Side-chain swaps in a minibinder against Perkinsus MOG1

The target was the putative nuclear import protein MOG1 from Perkinsus.

Target sequence: MSNRECRRENSYPSEWEPGDLEDKQLYGGAIECLIPKGFADSSTVRTVPDYQEVFTNVVDDSGASLVIELLNFAEELKESDEVARHFFSDLAEATDSVSYDIDEISCRKAANGDSLVMVNGRHIHDKEGLKWTPLAMGIRRMPQYSSDMVVTLTHGSQSAGGFETSSVLEKNLWLILESIEVKDDSLFL

Starting minibinder sequence: NELTKPEKFHLFLQEKMKDPEFRKLLEEDLEKAKEVVLKEAPDDIKDIAPFMFDVIYNGPFVRKLQ

A model of the two together, with the target as the first chain:
């Protein structure tokens, strides 16, 4: 008898290859970056603030989303750990999470010299820690534009017995974060 | 070229967004908007509609209105 019920569920995210993404124009064409194929622009189905670009995975039922935000440069933040913890906790508070866990903080430099800070972990939604959202967050620091660009990739919310996916999200998000190009700096005036 | 269920749901929502009463409902009473969506969604996507609605409108990166 075939045991098809033993195969893994399809909700677990795959690691992306470069061919799984495509260039997209954001913010009216002022920014270009790679966006995973199969992520649909959510602005067609909800109000999205002008400082955000929001995409939802529509090729499967993982519940993954991608959010890009242009925020004011937080000049008081000096070290990469400070940057990572600030933005990761700020989003947790803004979305009424009760706590969060950080799995890893790492840093790179973009080709143009921008500092790239990566943090991955989870936001926790209940006191018992039984409901959480895995995420990776990348911060591209652009002091020349007085901006911090925050790019966040989530898996759908998990409950007890769910999957932890933050390291896969981190790997995938590097492809996006390193691809960002500013095409028109008038966006920042 | 076959649409997935999440793609069909996204297109269904795009049509609903043409209705100004639905747009108003989304802003004023998200739970009632969800009821409308779940009732009106085509039968072949009703099974994913509660989940996808929450991903789009109640997801972890949808900042809470206050």
């Amino acid at each position: 008898m075939s045991n098809r019920e033993c195969r893994r569920e399809n909700s677990y995210p795959s690691e992306w290859e470069p061919g799984d993404l495509e260039d997209k124009q954001l913010y009216g064409g002022a920014i270009e970056c790679l966006i995973p194929k199969g992520f649909a622009d959510s602005s067609t189905v909800r109000t999205v603030p002008d400082y955000q670009e929001v995409f939802t995975n529509v090729v499967d039922d993982s519940g993954a989303s991608l959010v890009i935000e242009l925020l004011n440069f937080a000049e008081e933040l000096k070290e990469s750990d400070e940057v990572a913890r600030h933005f990761f906790s700020d989003l947790a508070e803004a979305t009424d999470s009760v706590s969060y866990d950080i799995d890893e903080i790492s840093c790179r430099k973009a080709a143009n010299g921008d500092s790239l800070v990566m943090v991955n972990g989870r936001h926790i939604h209940d006191k018992e820690g039984l409901k959480w959202t895995p995420l990776a967050m990348g911060i591209r620091r652009m002091p020349q534009y007085s901006s911090d660009m925050v790019v966040t990739l989530t898996h759908g919310s998990q409950s007890a017995g769910g999957f932890e996916t933050s390291s896969v999200l981190e790997k995938n998000l590097w492809l996006i974060l390193e691809s960002i190009e500013v095409k028109d700096d008038s966006l920042f005036l | 070229n076959e649409l997935t269920k999440p793609e069909k749901f996204h297109l269904f929502l795009q049509e609903k967004m043409k209705d100004p009463e639905f747009r108003k409902l989304l802003e004023e009473d998200l739970e009632k908007a969800k009821e409308v969506v779940l009732k009106e969604a085509p039968d072949d996507i009703k099974d994913i509609a509660p989940f996808m609605f929450d991903v789009i409108y109640n997801g972890p990166f949808v900042r809470k209105l206050q």

All structures and effects on binding described here came from computation, and none was measured in an experiment.

The first mutant was M52R, in binder helix 4, where methionine only grazed target Thr56 and Asn57. The change seemed to do nothing to predicted binding, so the starting design remained the baseline. Arg52 hydrogen-bonded to the backbone of target Asn57 and Asp60, but these bonds may only have repaid the cost of displacing water and ordering a long side chain.

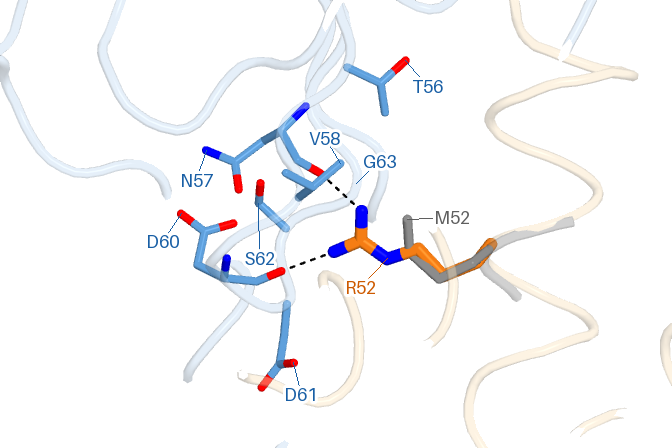
M52R, with the old side chain in gray, the new one in orange and target residues, including Thr56, Asn57 and Asp60, in blue. Each close-up shows one of several predicted models, with close polar atoms joined by dashes; the description keeps to bonds found in a majority of the models.

L65N replaced a binder loop leucine that had no lasting contact with the target. The mutant showed a gain in predicted affinity and became the baseline. Asn65 made no lasting contact either. Binder Ile56 now touched target Val45, but it had also done so with M52R, so the contacts did not explain the gain.

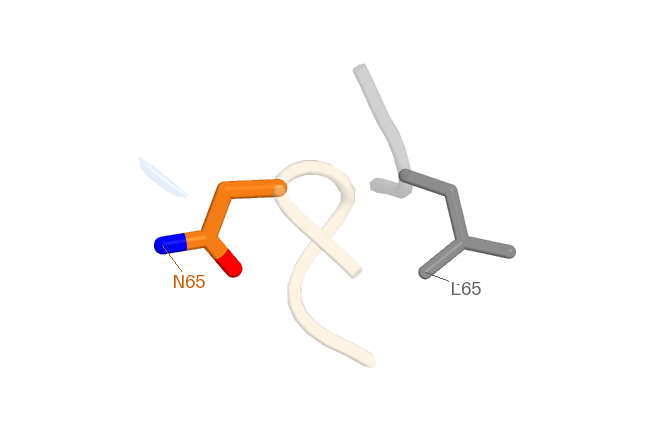
L65N, with no target residue near enough to be drawn.

H10F, in binder helix 1, replaced a histidine that lay against target Ala40, Val45 and Val58 and hydrogen-bonded to Thr44. Binding-wise, the mutant was predicted to be improved, and the swap was kept. Phe10 gave up the hydrogen bond, retained the other contacts and added target Asp41, while binder Ile56 left target Val45. A nonpolar ring probably suited this alanine and valine surface better.

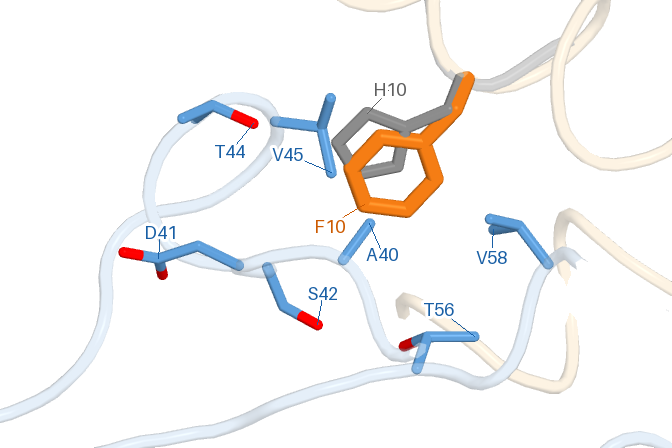
H10F beside target Ala40, Asp41, Thr44, Val45 and Val58.

P50A removed a proline in binder helix 4 that did not consistently reach the target. It was binding-neutral in the prediction and was not kept. Alanine found no steady partner either, suggesting that the position mattered little to the interface.

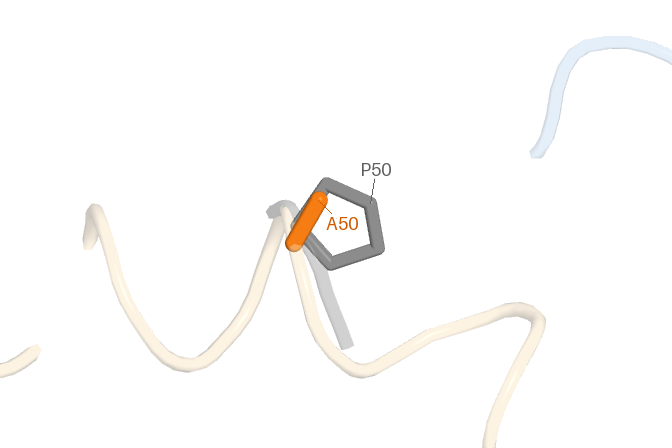
P50A, with no target residue within drawing range.

E7F+F61L changed binder Glu7, which touched target Val58, and the binder loop residue Phe61, which touched target Ser65 and Thr154. The pair seemed to help predicted binding, and both joined the baseline. Phe7 stayed on Val58 and formed a backbone-to-backbone hydrogen bond with it, while Leu61 met target Ser65, Val67, Thr152 and Thr154. Binder Phe10 also reached target Ser42, and binder Pro60 lost its backbone bond to target Thr95. Leucine may have fitted the target's strands more closely, though this mutant alone could not separate the swaps.

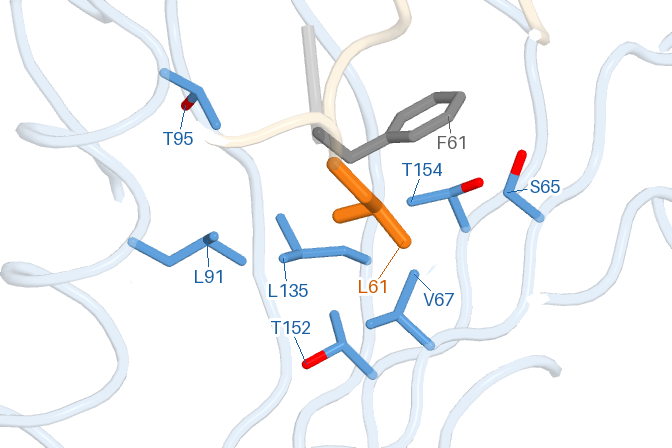
F61L among target Ser65, Val67, Thr152 and Thr154.

I56M+N65A altered binder Ile56, whose backbone hydrogen-bonded to target Arg46, and binder Asn65, which had no steady partner. Set against the target, the mutant showed a loss in computed affinity and was dropped. Met56 kept the bond and added target Thr56, Ala65 stayed free, and binder Phe10 lost target Ser42. These small differences did not reveal which swap was responsible.

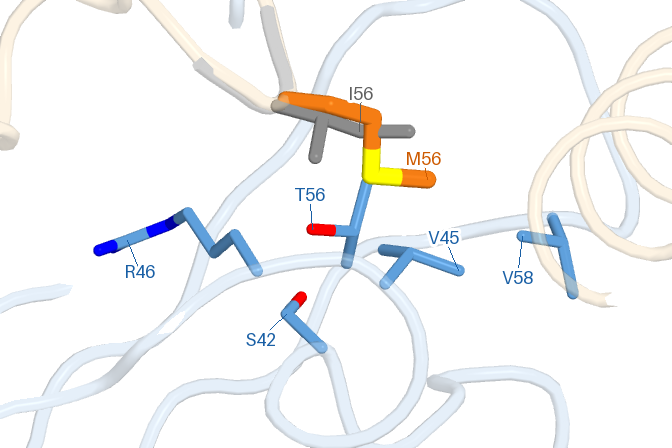
I56M near target Ser42, Val45, Arg46 and Thr56.

L61E put a carboxylate where the binder's leucine rested on target Ser65, Val67, Thr152 and Thr154. Modelled binding was impaired, and leucine stayed. Glu61 hydrogen-bonded to Ser65 and still touched Val67, but lost both threonines. Partly burying a charge on this uncharged patch probably cost more than the bond returned.

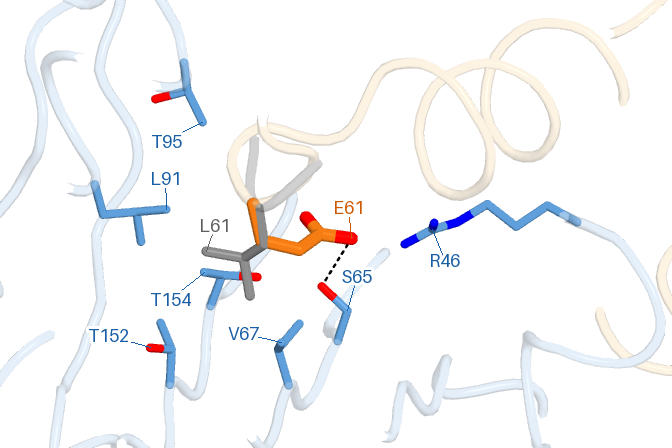
L61E with target Ser65, Val67, Thr152 and Thr154.

I56Q changed only the binder isoleucine whose backbone bonded to target Arg46. The swap was neutral for predicted binding and was left out. Gln56 preserved that bond, added hydrogen bonds to target Ser42 and Thr56, and touched Val45. Binder Phe10 lost target Asp41, however, and binder Leu61 lost target Ser65, so gains and losses may have cancelled.

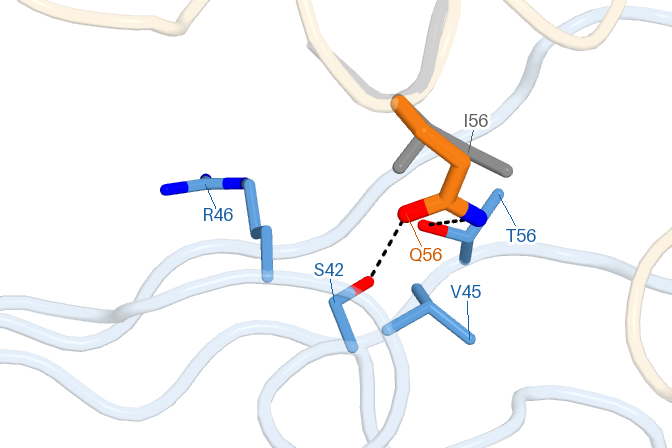
I56Q alongside target Ser42, Val45, Arg46 and Thr56.

L61T placed a smaller, polar side chain at the binder position that spanned target Ser65, Val67, Thr152 and Thr154. The change seemed to make little difference to predicted binding, and the baseline stood. Like glutamate, Thr61 hydrogen-bonded to Ser65 and touched Val67. That similar contacts gave a different result suggested that glutamate's charge or length had been the problem.

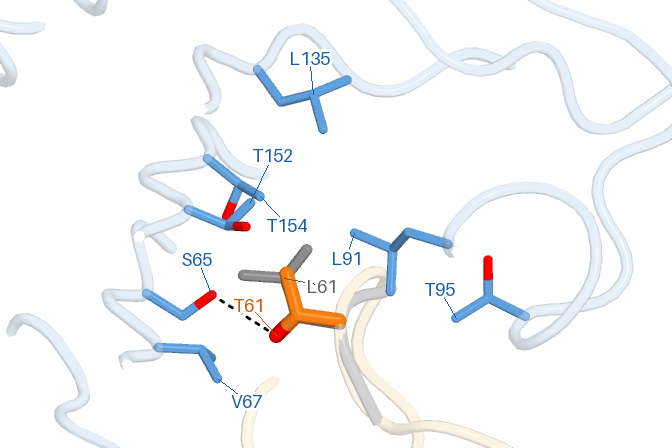
L61T facing target Ser65, Val67, Thr152 and Thr154.

L61F restored the binder's original phenylalanine in place of the leucine covering that same strand patch. The result was a loss in predicted affinity, so leucine was retained. The ring touched target Val54, Ser65 and Val67 but missed Thr152 and Thr154, probably because it was too bulky to settle in the same way. Since binder Phe7 was still present, this reversal indicated that F61L had contributed to the earlier gain.

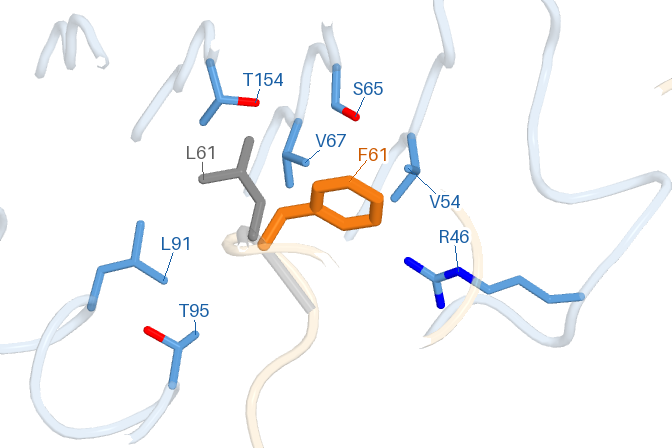
L61F next to target Val54, Ser65, Val67 and Thr154.

L13Q replaced a leucine in binder helix 1 that leaned on target Val45. Binding-wise, the prediction was essentially unchanged, and the swap was not carried forward. Gln13 still touched Val45, its methylene groups perhaps standing in for leucine.

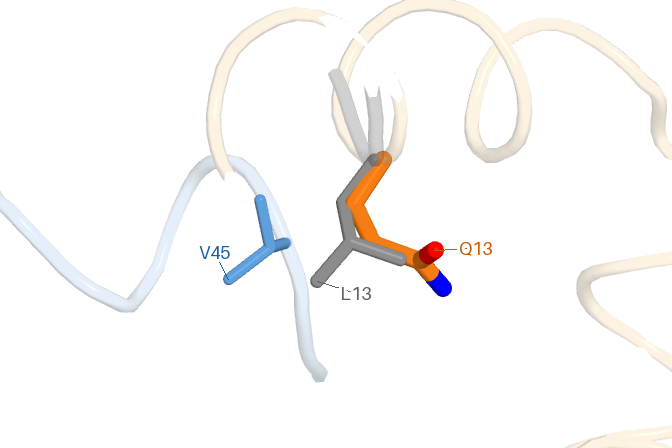
L13Q beside target Val45.

L13F+P60M changed binder Leu13, on target Val45, together with the binder loop residue Pro60, on target Thr133. The pair was a large loss for predicted binding and was discarded. The binder shifted on the target: Phe13 kept Val45, but Met60 lay on Val67 instead of Thr133. Binder Tyr57 no longer rested on target Val45, nor binder Pro6 on target Asp60. Either a loosened loop or extra bulk in helix 1 could have caused the shift.

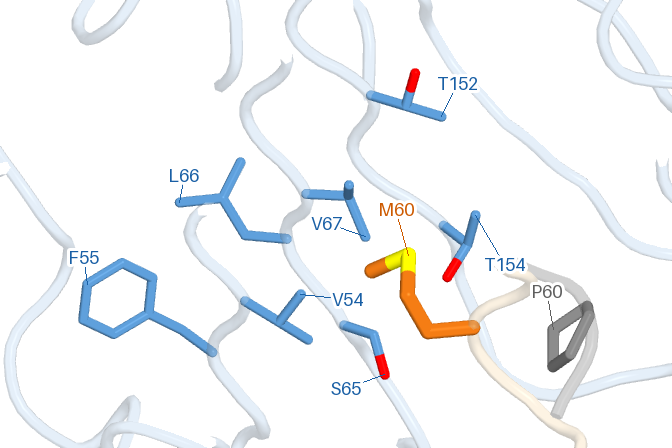
P60M, with the old binder laid onto the new pose, near target Ser65, Val67, Thr152 and Thr154.

P6T+F10I altered binder Pro6, which touched target Val58, Asp60 and Asp61, and binder Phe10, which covered target Ala40, Asp41, Ser42, Val45 and Val58. The change seemed to hurt predicted binding and was not adopted. Thr6 kept Val58 and hydrogen-bonded to the Asp60 backbone, whereas Ile10 only brushed Val45 and Val58. Losing the ring's broad coverage was a plausible cause, although neither swap was tested alone.

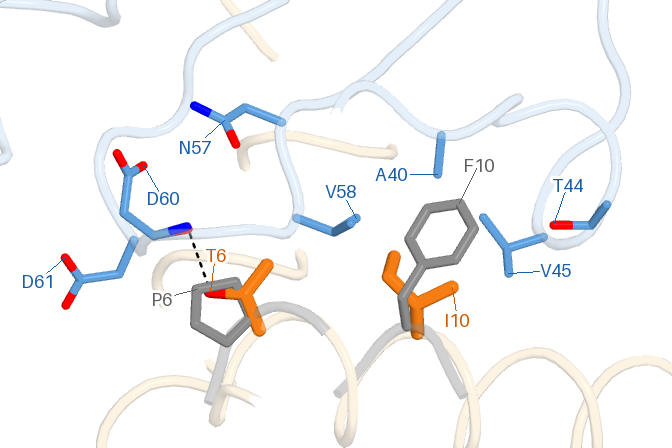
P6T+F10I with target Ala40, Val45, Val58, Asp60 and Asp61.

F7Q replaced the binder phenylalanine that lay against target Val58 and shared a backbone hydrogen bond with it. The mutant showed no real change in computed affinity, and Phe7 stayed. Gln7 still touched Val58 without that bond, which suggested that neither the ring nor the bond was essential.

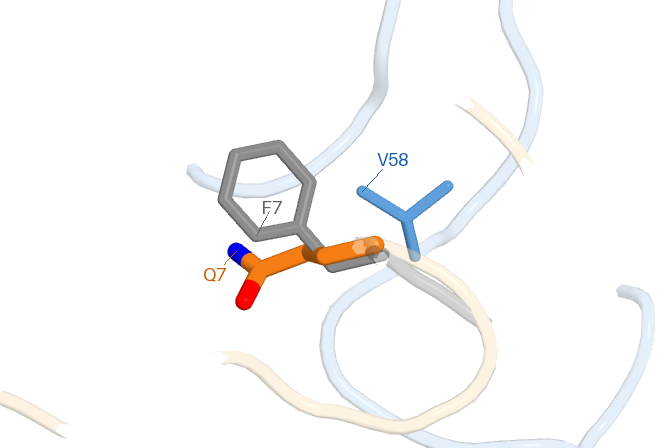
F7Q next to target Val58.

Y57I+P60H changed binder Tyr57, which lay across target Val45 and Arg46 and hydrogen-bonded to the Val45 backbone, and binder Pro60, which touched target Thr133. Predicted binding was severely impaired, and the baseline held. Ile57 kept only Arg46, while His60 still met Thr133. Loss of the tyrosine's reach and hydroxyl could have explained this, but so could loss of the proline's rigidity.

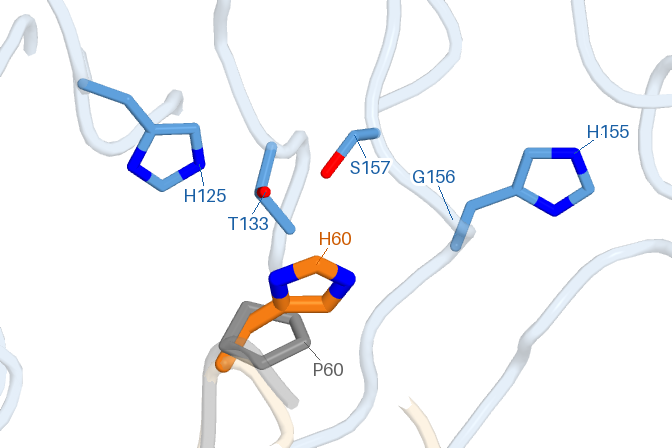
P60H near target His125, Thr133 and His155.

L13K+L61F replaced binder Leu13, on target Val45, and binder Leu61, on target Ser65, Val67, Thr152 and Thr154. The pair was a large loss for modelled binding and was rejected. Lys13 touched Val45 and hydrogen-bonded to its backbone, while Phe61 again missed the threonines. Binder Tyr57 stopped resting on Val45, and binder Phe51 lost target Ser62. L61F alone had cost less, so lysine probably added to the damage, perhaps by bringing a charge to the valine and disturbing the tyrosine.

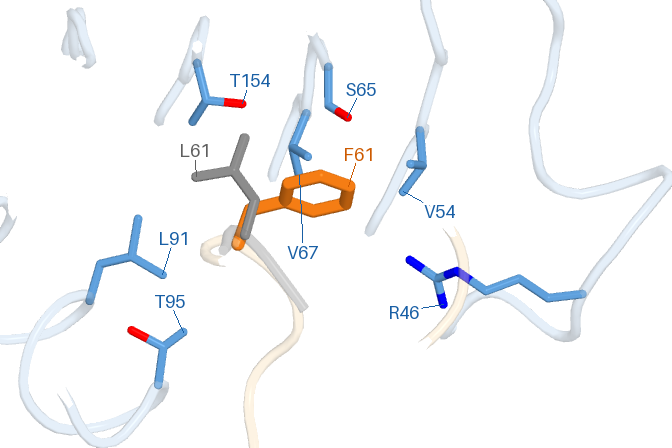
L61F in the double mutant, with target Val54, Ser65, Val67 and Thr154.

The best design overall carried E7F+H10F+F61L+L65N and was predicted to bind far better than the starting minibinder, with a confidently modelled interface.

Final sequence: NELTKPFKFFLFLQEKMKDPEFRKLLEEDLEKAKEVVLKEAPDDIKDIAPFMFDVIYNGPLVRKNQ

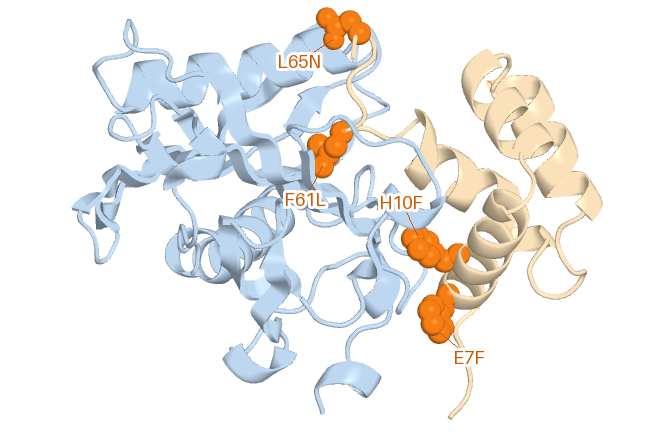
The final complex, with the target in pale blue, the binder in pale orange and side chains that differ from the start as orange spheres.

The predictions favored a binder that covered target Val45 and Val58 with largely nonpolar side chains. Phenylalanine served best at binder position 10, while positions 7 and 13 also accepted glutamine. On the strand patch around target Val67, binder position 61 called for a modest, uncharged side chain, either leucine or threonine. Asparagine was preferred to leucine at binder position 65, for no reason visible in the contacts. In the final model, binder Gln14 also hydrogen-bonded to target Thr44, and binder Arg63 formed salt bridges with target Glu69 and Asp90, though neither was varied.

Binder Tyr57 and Pro60 looked worth preserving, with the caveat that they were changed only in double mutants. The predictions argued against glutamate or phenylalanine at binder position 61 and, less directly, against lysine at 13 and isoleucine at 10. Extra hydrogen bonds from positions 52, 56 and 61 brought no predicted gain, so a close fit of uncharged side chains appeared to matter more to this target than added polar contacts.